Design review of a nanobody against ribonuclease P protein

The starting design was a nanobody (VHH) modelled against a mostly helical face of the ribonuclease P protein component from Bacteroidota.

Target sequence: MMVRHTFGKAERLKSRKSIDALFKEGQRFNMGSIRVLYRPVAQSGIRVGVGVSARQFKLAVERNRVKRLLRESYRLQKQILAPVVEHCKGLDVFFIYTAPAMPVYSALAPQMEKILTKLNTILAKESN

Starting design: DVQLVESGGGLVQAGGSLRLSCAASGFTGDVLYMYWGRQAPGKGREWVSGINSEDGGYAYASSVKGRFTISRDNAKNTLYLQMNNLKPEDTALYYCARIVRIGIPVPVYWGQGTQVTVSS

The two are predicted to dock like this:
Amino acid sequence: MMVRHTFGKAERLKSRKSIDALFKEGQRFNMGSIRVLYRPVAQSGIRVGVGVSARQFKLAVERNRVKRLLRESYRLQKQILAPVVEHCKGLDVFFIYTAPAMPVYSALAPQMEKILTKLNTILAKESN
Amino acid sequence: DVQLVESGGGLVQAGGSLRLSCAASGFTGDVLYMYWGRQAPGKGREWVSGINSEDGGYAYASSVKGRFTISRDNAKNTLYLQMNNLKPEDTALYYCARIVRIGIPVPVYWGQGTQVTVSS
Repeated sequence: MMVRHTFGKAERLKSRKSIDALFKEGQRFNMGSIRVLYRPVAQSGIRVGVGVSARQFKLAVERNRVKRLLRESYRLQKQILAPVVEHCKGLDVFFIYTAPAMPVYSALAPQMEKILTKLNTILAKESN
Repeated sequence: DVQLVESGGGLVQAGGSLRLSCAASGFTGDVLYMYWGRQAPGKGREWVSGINSEDGGYAYASSVKGRFTISRDNAKNTLYLQMNNLKPEDTALYYCARIVRIGIPVPVYWGQGTQVTVSS
């Protein structure tokens, strides 16, 4: 079994209260097959949640695979957000896979790259 | 092999101007984002200004907005920071950085920096 050490517990968005706040108060956009919700927060660091539709993927093993691919595409590129961390105190973000087909990493990674690059621009402008 | 070299720093009186340059060489991947950061003595790093290479979008920290202008010359592979109306609190080591699609994980490269000292 592969050991996952890409997310420390401080990097995971797990609190129901925080997730509810993100979905109610956060801003959102779509990029390819990924919907992005984000919200600047006072707590330092970047916290990430991932999701996928149970309607599109009936089996738990399928949903877990999609979530794993989303997390991996973020983990390997998360340093793109270094400017955001230097500019903001913290960020909550949620990535939702919205397409019906099982993704492959090579298709997700370019979408995640563009998402993270866009977040730098959006959040730099919004903070001041 | 890859290199970012800042220049144009120095000692200047308050109210003065400096233009920083960051020359890049040896990069083979697509540039995703370029930015200037600074670090004052005894303080953490502070983002100053950046450019998104895909759409040309740019932004400034509130502490420098209206006084600093970021620009680039793609033909010369150089990033610039025009700094006007400098203040003593702008005193810092200024460094440029690049986020580059060269592999996975996506790397960030930094230069060594150029010192800017603003006297009162």

All structures and binding outcomes described here were computed, and none was measured. Residues are numbered sequentially along each chain, without an antibody numbering scheme.

The binder's Tyr33 and Tyr35 (CDR1), Trp47 (framework) and Ile99 (CDR3) gathered around target Pro83. CDR3 also lay along target Leu76, Gln77, Gln79 and Ile80 and formed a salt bridge to Glu113, while CDR2 met target Thr121, Ala124 and Lys125. Each variant was made from, and compared with, the best design up to that point, called the working design.

Variant 1. Y33Q put a flexible amide in place of the CDR1 ring that rested on target Pro83 and Asn120. The variant underperformed in silico. It had no reliable pose, so the structural cause remained unknown.

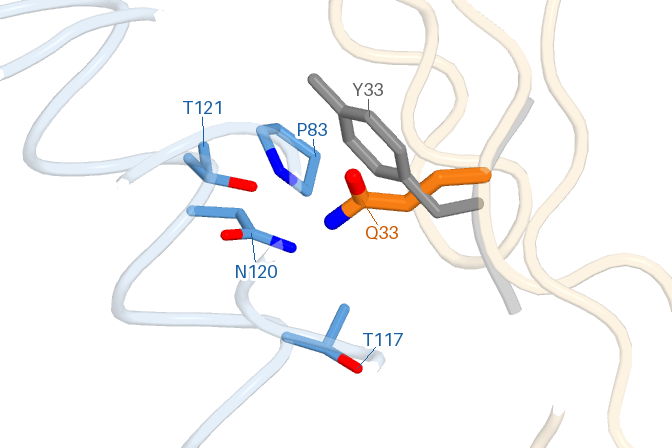
Y33Q, with the old side chain in gray, the new one in orange, and target Pro83, Thr117, Asn120 and Thr121 in blue. Only one of the repeated predictions is pictured each time, with dashes for its possible hydrogen bonds; the text goes by what most predictions agree on, which may be fewer bonds.

Variant 2. I99L moved the branch point of a CDR3 side chain lying against target Ile80 and Pro83. The modelled interaction got weaker, and the leucine could not be placed with confidence. Since both residues are hydrophobic and equal in size, shape may have mattered here.

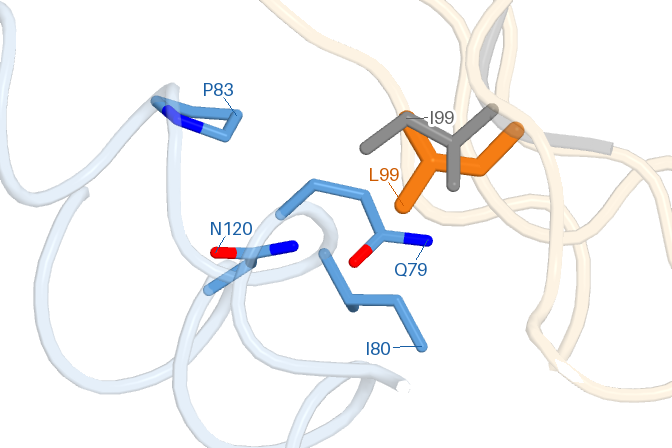
I99L beside target Gln79, Ile80, Pro83 and Asn120.

Variant 3. R101Y exchanged the CDR3 arginine that leaned on target Glu113, in a salt bridge, for a neutral aromatic residue. The variant was predicted to bind more weakly. Its pose was uncertain, but losing the charge pair was a plausible cause.

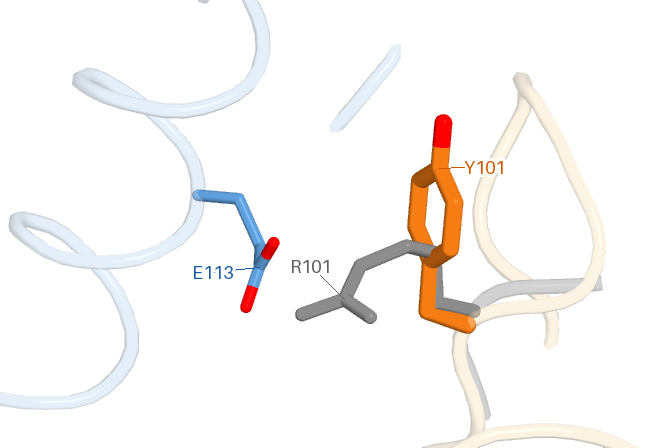
R101Y beside target Glu113.

Variant 4. Y35D replaced another CDR1 ring touching target Pro83 with a short acid. It underperformed in silico and gave no dependable pose. The substitution probably sacrificed packing surface and may have brought a negative charge too near target Glu86.

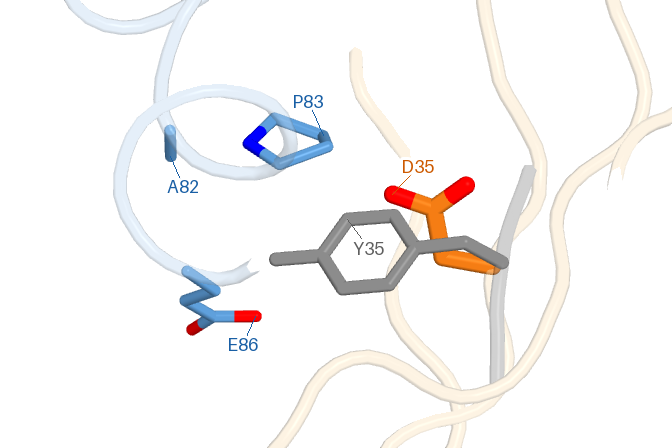
Y35D, laid onto the earlier design's pose, with target Ala82, Pro83 and Glu86.

Variant 5. N52L swapped the CDR2 amide that hydrogen-bonded to target Thr121 for a nonpolar side chain of similar size. Predicted binding weakened. The new contacts were unresolved, though leucine's inability to make side-chain hydrogen bonds could have contributed.

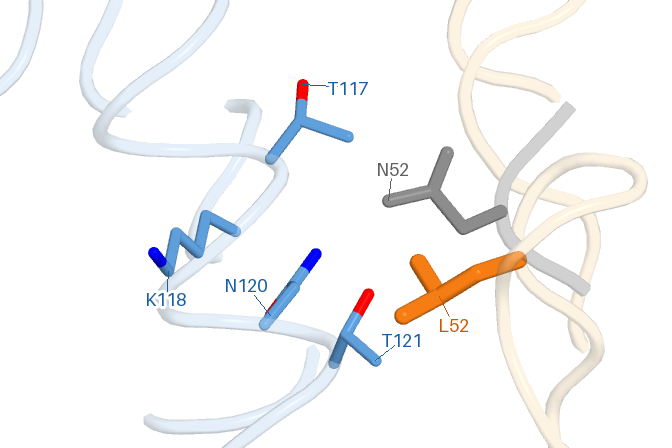
N52L among target Thr117, Lys118, Asn120 and Thr121.

Variant 6. I104Y enlarged a CDR3 residue that sat against target Leu76 and Tyr105. The modelled interaction was about as strong as before. The new tyrosine lay instead on target Ala109, Pro110 and Glu113, and binder Val106 also reached Glu113. However, Val106 lost its backbone hydrogen bond to target Leu76, and binder Ile99 and Arg101 lost their packing against Pro83 and Glu113, respectively. Gains and losses apparently cancelled, and Ile104 stayed.

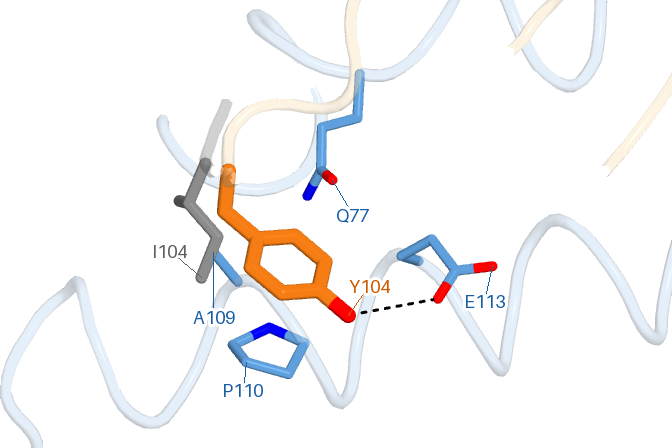
I104Y, with the old binder laid onto the new pose, near target Gln77, Ala109, Pro110 and Glu113.

Variant 7. Y33F removed only the hydroxyl from the ring contacting target Pro83 and Asn120. Predicted binding was essentially unchanged, and the substitution was not kept. The hydroxyl seemed dispensable, although there was no trustworthy pose to check.

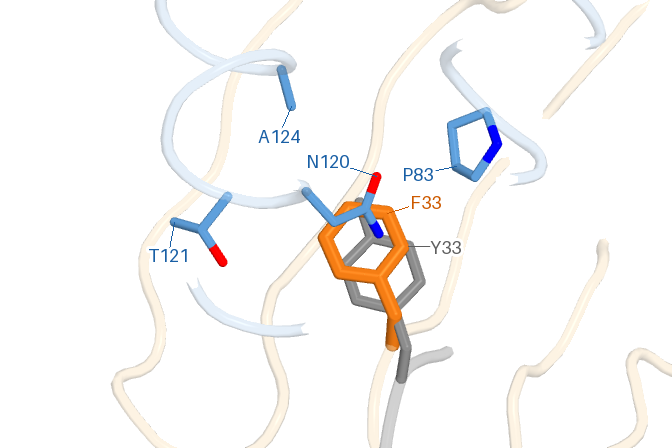
Y33F with target Pro83, Asn120, Thr121 and Ala124.

Variant 8. G57I added a branched hydrophobic side chain where a CDR2 glycine only grazed target Thr121. In silico it was level with the working design, which stayed as it was. Ile57 touched target Thr121 and Lys125, binder Tyr35 gained packing and a hydrogen bond with target Glu86, and binder Asn52 bonded to the backbone of target Thr117. Why these additions brought no benefit was unclear.

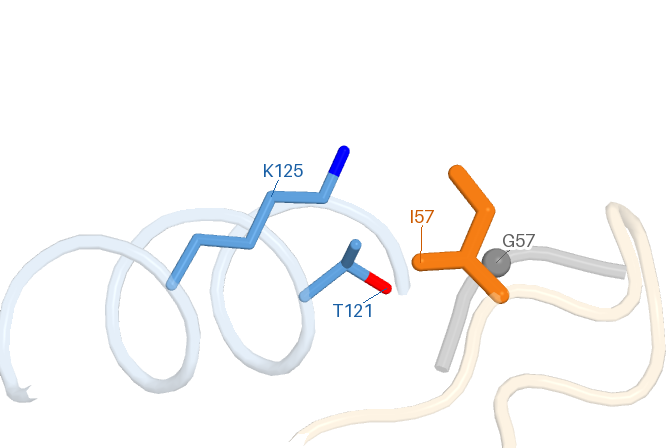
G57I beside target Thr121 and Lys125.

Variant 9. G57D placed an acid at the same glycine, on the edge of target Thr121. This variant was predicted to bind more tightly and became the working design. Asp57 rested on Thr121 and formed a salt bridge with target Lys125. Isoleucine had reached both residues without benefit, so charge pairing was the likely reason.

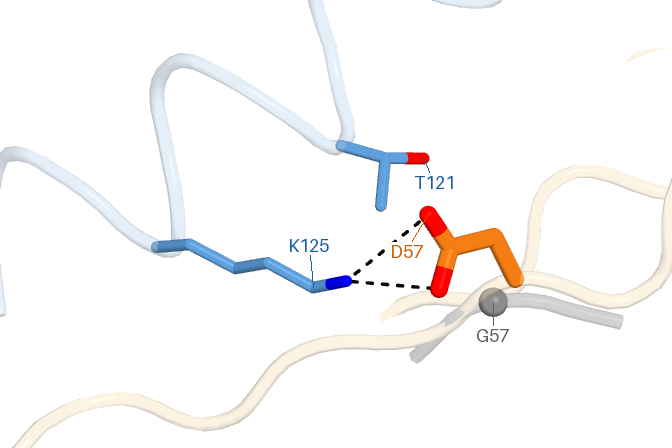
G57D beside target Thr121 and Lys125.

Variant 10. P105L replaced a CDR3 proline that, in the working design, contacted target His5 and Leu76. The modelled interaction got stronger, and the substitution was carried forward with G57D. Leu105 retained only the His5 contact, while target Leu76 also lost its packing with binder Ile104 and its backbone hydrogen bond with binder Val106. These contacts did not explain the gain; releasing proline's backbone constraint may have helped the loop settle.

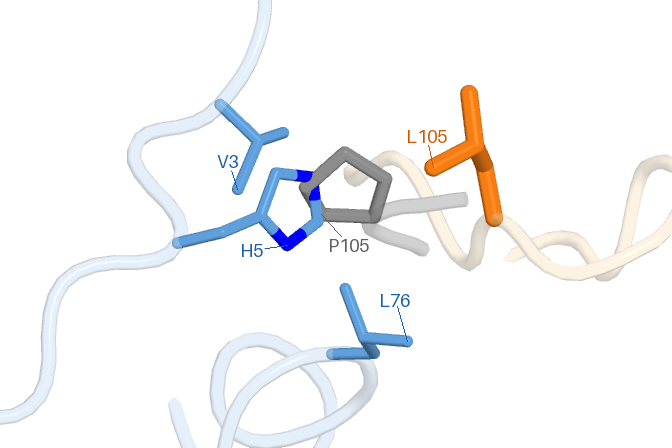
P105L near target Val3, His5 and Leu76.

Variant 11. D57S exchanged the aspartate that touched target Thr121 and paired with Lys125 for a small, neutral residue. It underperformed in silico. Ser57 only brushed Thr121, and a new contact between binder Glu54 and target Lys114 evidently did not compensate. This supported the salt bridge as the source of aspartate's advantage.

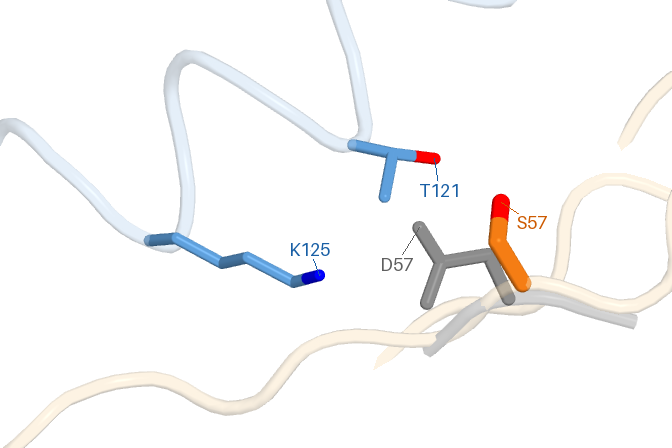
D57S beside target Thr121 and Lys125.

Variant 12. Y35E put glutamate in place of the tyrosine that now lay against target Pro83 and Glu86 and hydrogen-bonded to the latter. The variant was predicted to bind far more weakly, and no reliable pose emerged. As with aspartate, loss of the ring and repulsion from Glu86 were both plausible, and the two could not be separated.

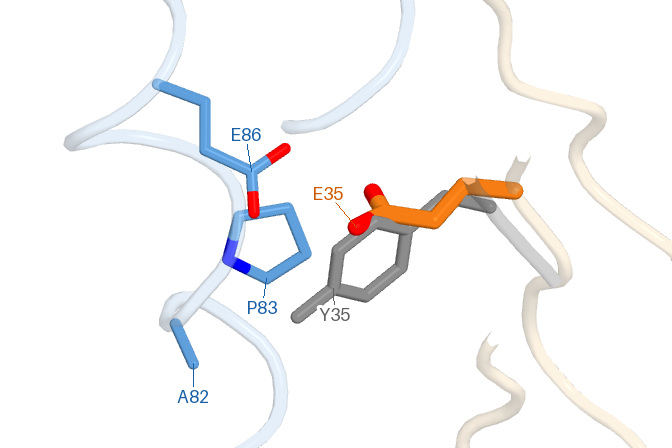
Y35E with target Ala82, Pro83 and Glu86.

Variant 13. V106Y enlarged a CDR3 valine that touched target Gln77 and Ile80 and made a backbone hydrogen bond to Gln79. Predicted binding hardly moved, so valine stayed. Tyr106 kept the packing, extended it to target Glu113 and hydrogen-bonded to Gln77 and Glu113, while binder Trp47 came away from target Pro83. That loss, or the cost of stripping water from polar groups, may have offset the new bonds.

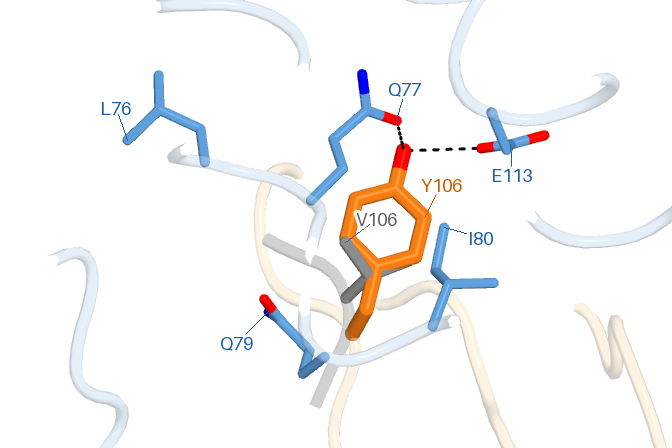
V106Y among target Leu76, Gln77, Gln79, Ile80 and Glu113.

Variant 14. Y33L substituted an aliphatic side chain for the ring on target Pro83 and Asn120. The modelled interaction got weaker. Leu33 met target Thr117 and Asn120 but no longer Pro83, and hydrophobicity alone appeared insufficient at this position.

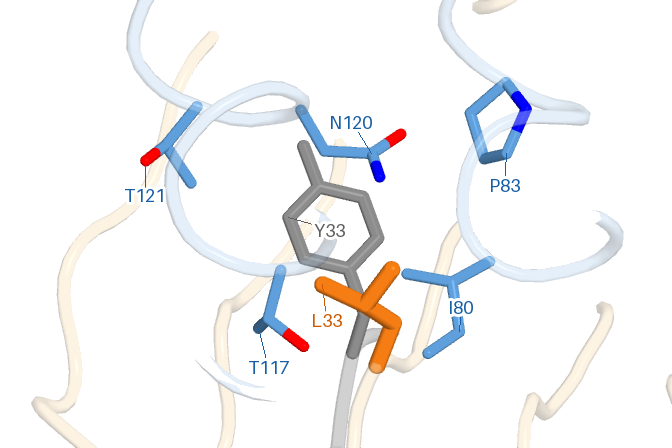
Y33L with target Ile80, Pro83, Thr117, Asn120 and Thr121.

Variant 15. D30R reversed the charge of a CDR1 residue that had no consistent contact with the target. It outperformed the working design in silico and was kept alongside G57D/P105L. Arg30 formed a salt bridge with target Glu113, and binder Arg101 gained packing and a hydrogen bond with target Gln77. Replacing an acid with a long, positive side chain probably suited the charge of Glu113.

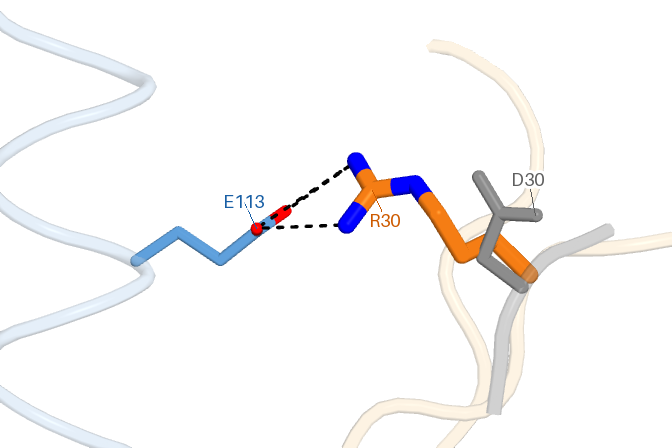
D30R beside target Glu113.

Variant 16. N52G removed the CDR2 side chain that by then rested on target Thr117. Predicted binding became much weaker. Gly52 held no lasting target contact, although binder Trp110 picked up target Met2. One lost contact seemed too little for so large a drop, so glycine may also have loosened the loop.

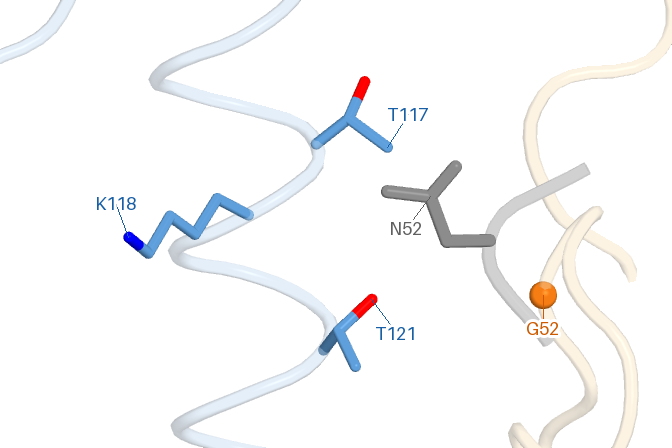
N52G near target Thr117, Lys118 and Thr121.

Variant 17. E54D shortened a CDR2 acid lying close to the like-charged target Glu113. It performed about equally in silico and was not adopted. Asp54 just reached target Lys114, while binder Arg45 and Trp110 gained contacts with target Glu86 and Met2, respectively. Keeping the negative charge may explain why so little changed.

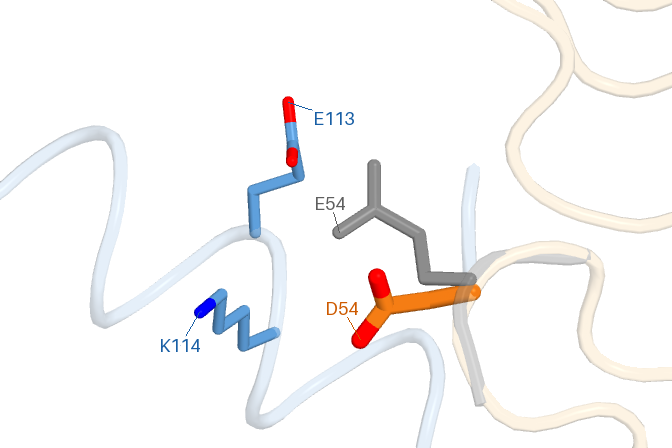
E54D beside target Glu113 and Lys114.

Variant 18. Y33N put a small amide in place of the ring, which now spanned target Pro83, Thr117, Asn120 and Thr121. The modelled interaction was about as strong as before, and tyrosine stayed. Asn33 only skimmed Pro83 and Asn120, and binder Asn52 and Ala59 lost contact with target Thr117 and Lys125, respectively. The contacts did not explain why asparagine was tolerated when glutamine and leucine, in earlier working designs, were not.

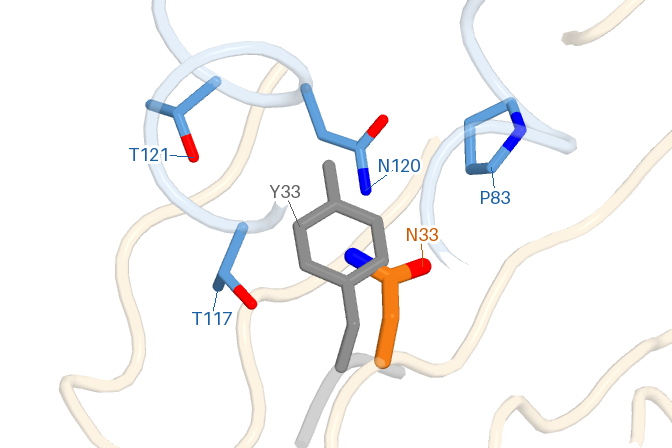
Y33N with target Pro83, Thr117, Asn120 and Thr121.

The best design overall was variant 15, carrying D30R/G57D/P105L. It was predicted to bind far more tightly than the start, with moderate confidence in its modelled interface.

Final design: DVQLVESGGGLVQAGGSLRLSCAASGFTGRVLYMYWGRQAPGKGREWVSGINSEDGDYAYASSVKGRFTISRDNAKNTLYLQMNNLKPEDTALYYCARIVRIGILVPVYWGQGTQVTVSS

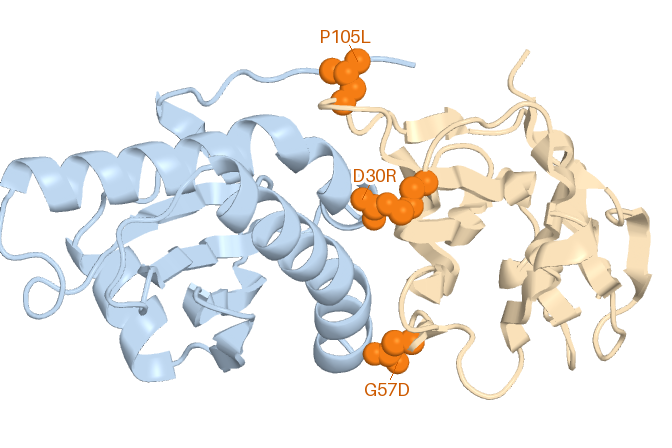
The whole final complex, with the target in pale blue, the binder in pale orange and the D30R/G57D/P105L side chains as orange spheres.

Against this target, the predictions favored complementary charges around a packed center. The binder did best with aspartate at 57 facing target Lys125, and with arginines at 30 and 101 facing target Glu113. At the center, binder Tyr35 covered target Pro83 and hydrogen-bonded to Glu86, while Ile99 fitted against target Ile80 and Pro83. Framework Trp47 also met Pro83, and Tyr95 and Trp110 bonded to Glu86, but these were never varied. The predictions further favored asparagine at binder position 52 and leucine over proline at 105. Position 33 accepted tyrosine, phenylalanine or asparagine, following no simple chemical rule.

The modelled outcomes argued against acids at binder position 35, leucine or glycine at 52, glutamine or leucine at 33, leucine at 99, and giving up the charge at 57 or 101. Added bulk at 57, 104 and 106 made new contacts without improving predicted binding, so matching a nearby target charge was a better guide than simply touching more of the surface.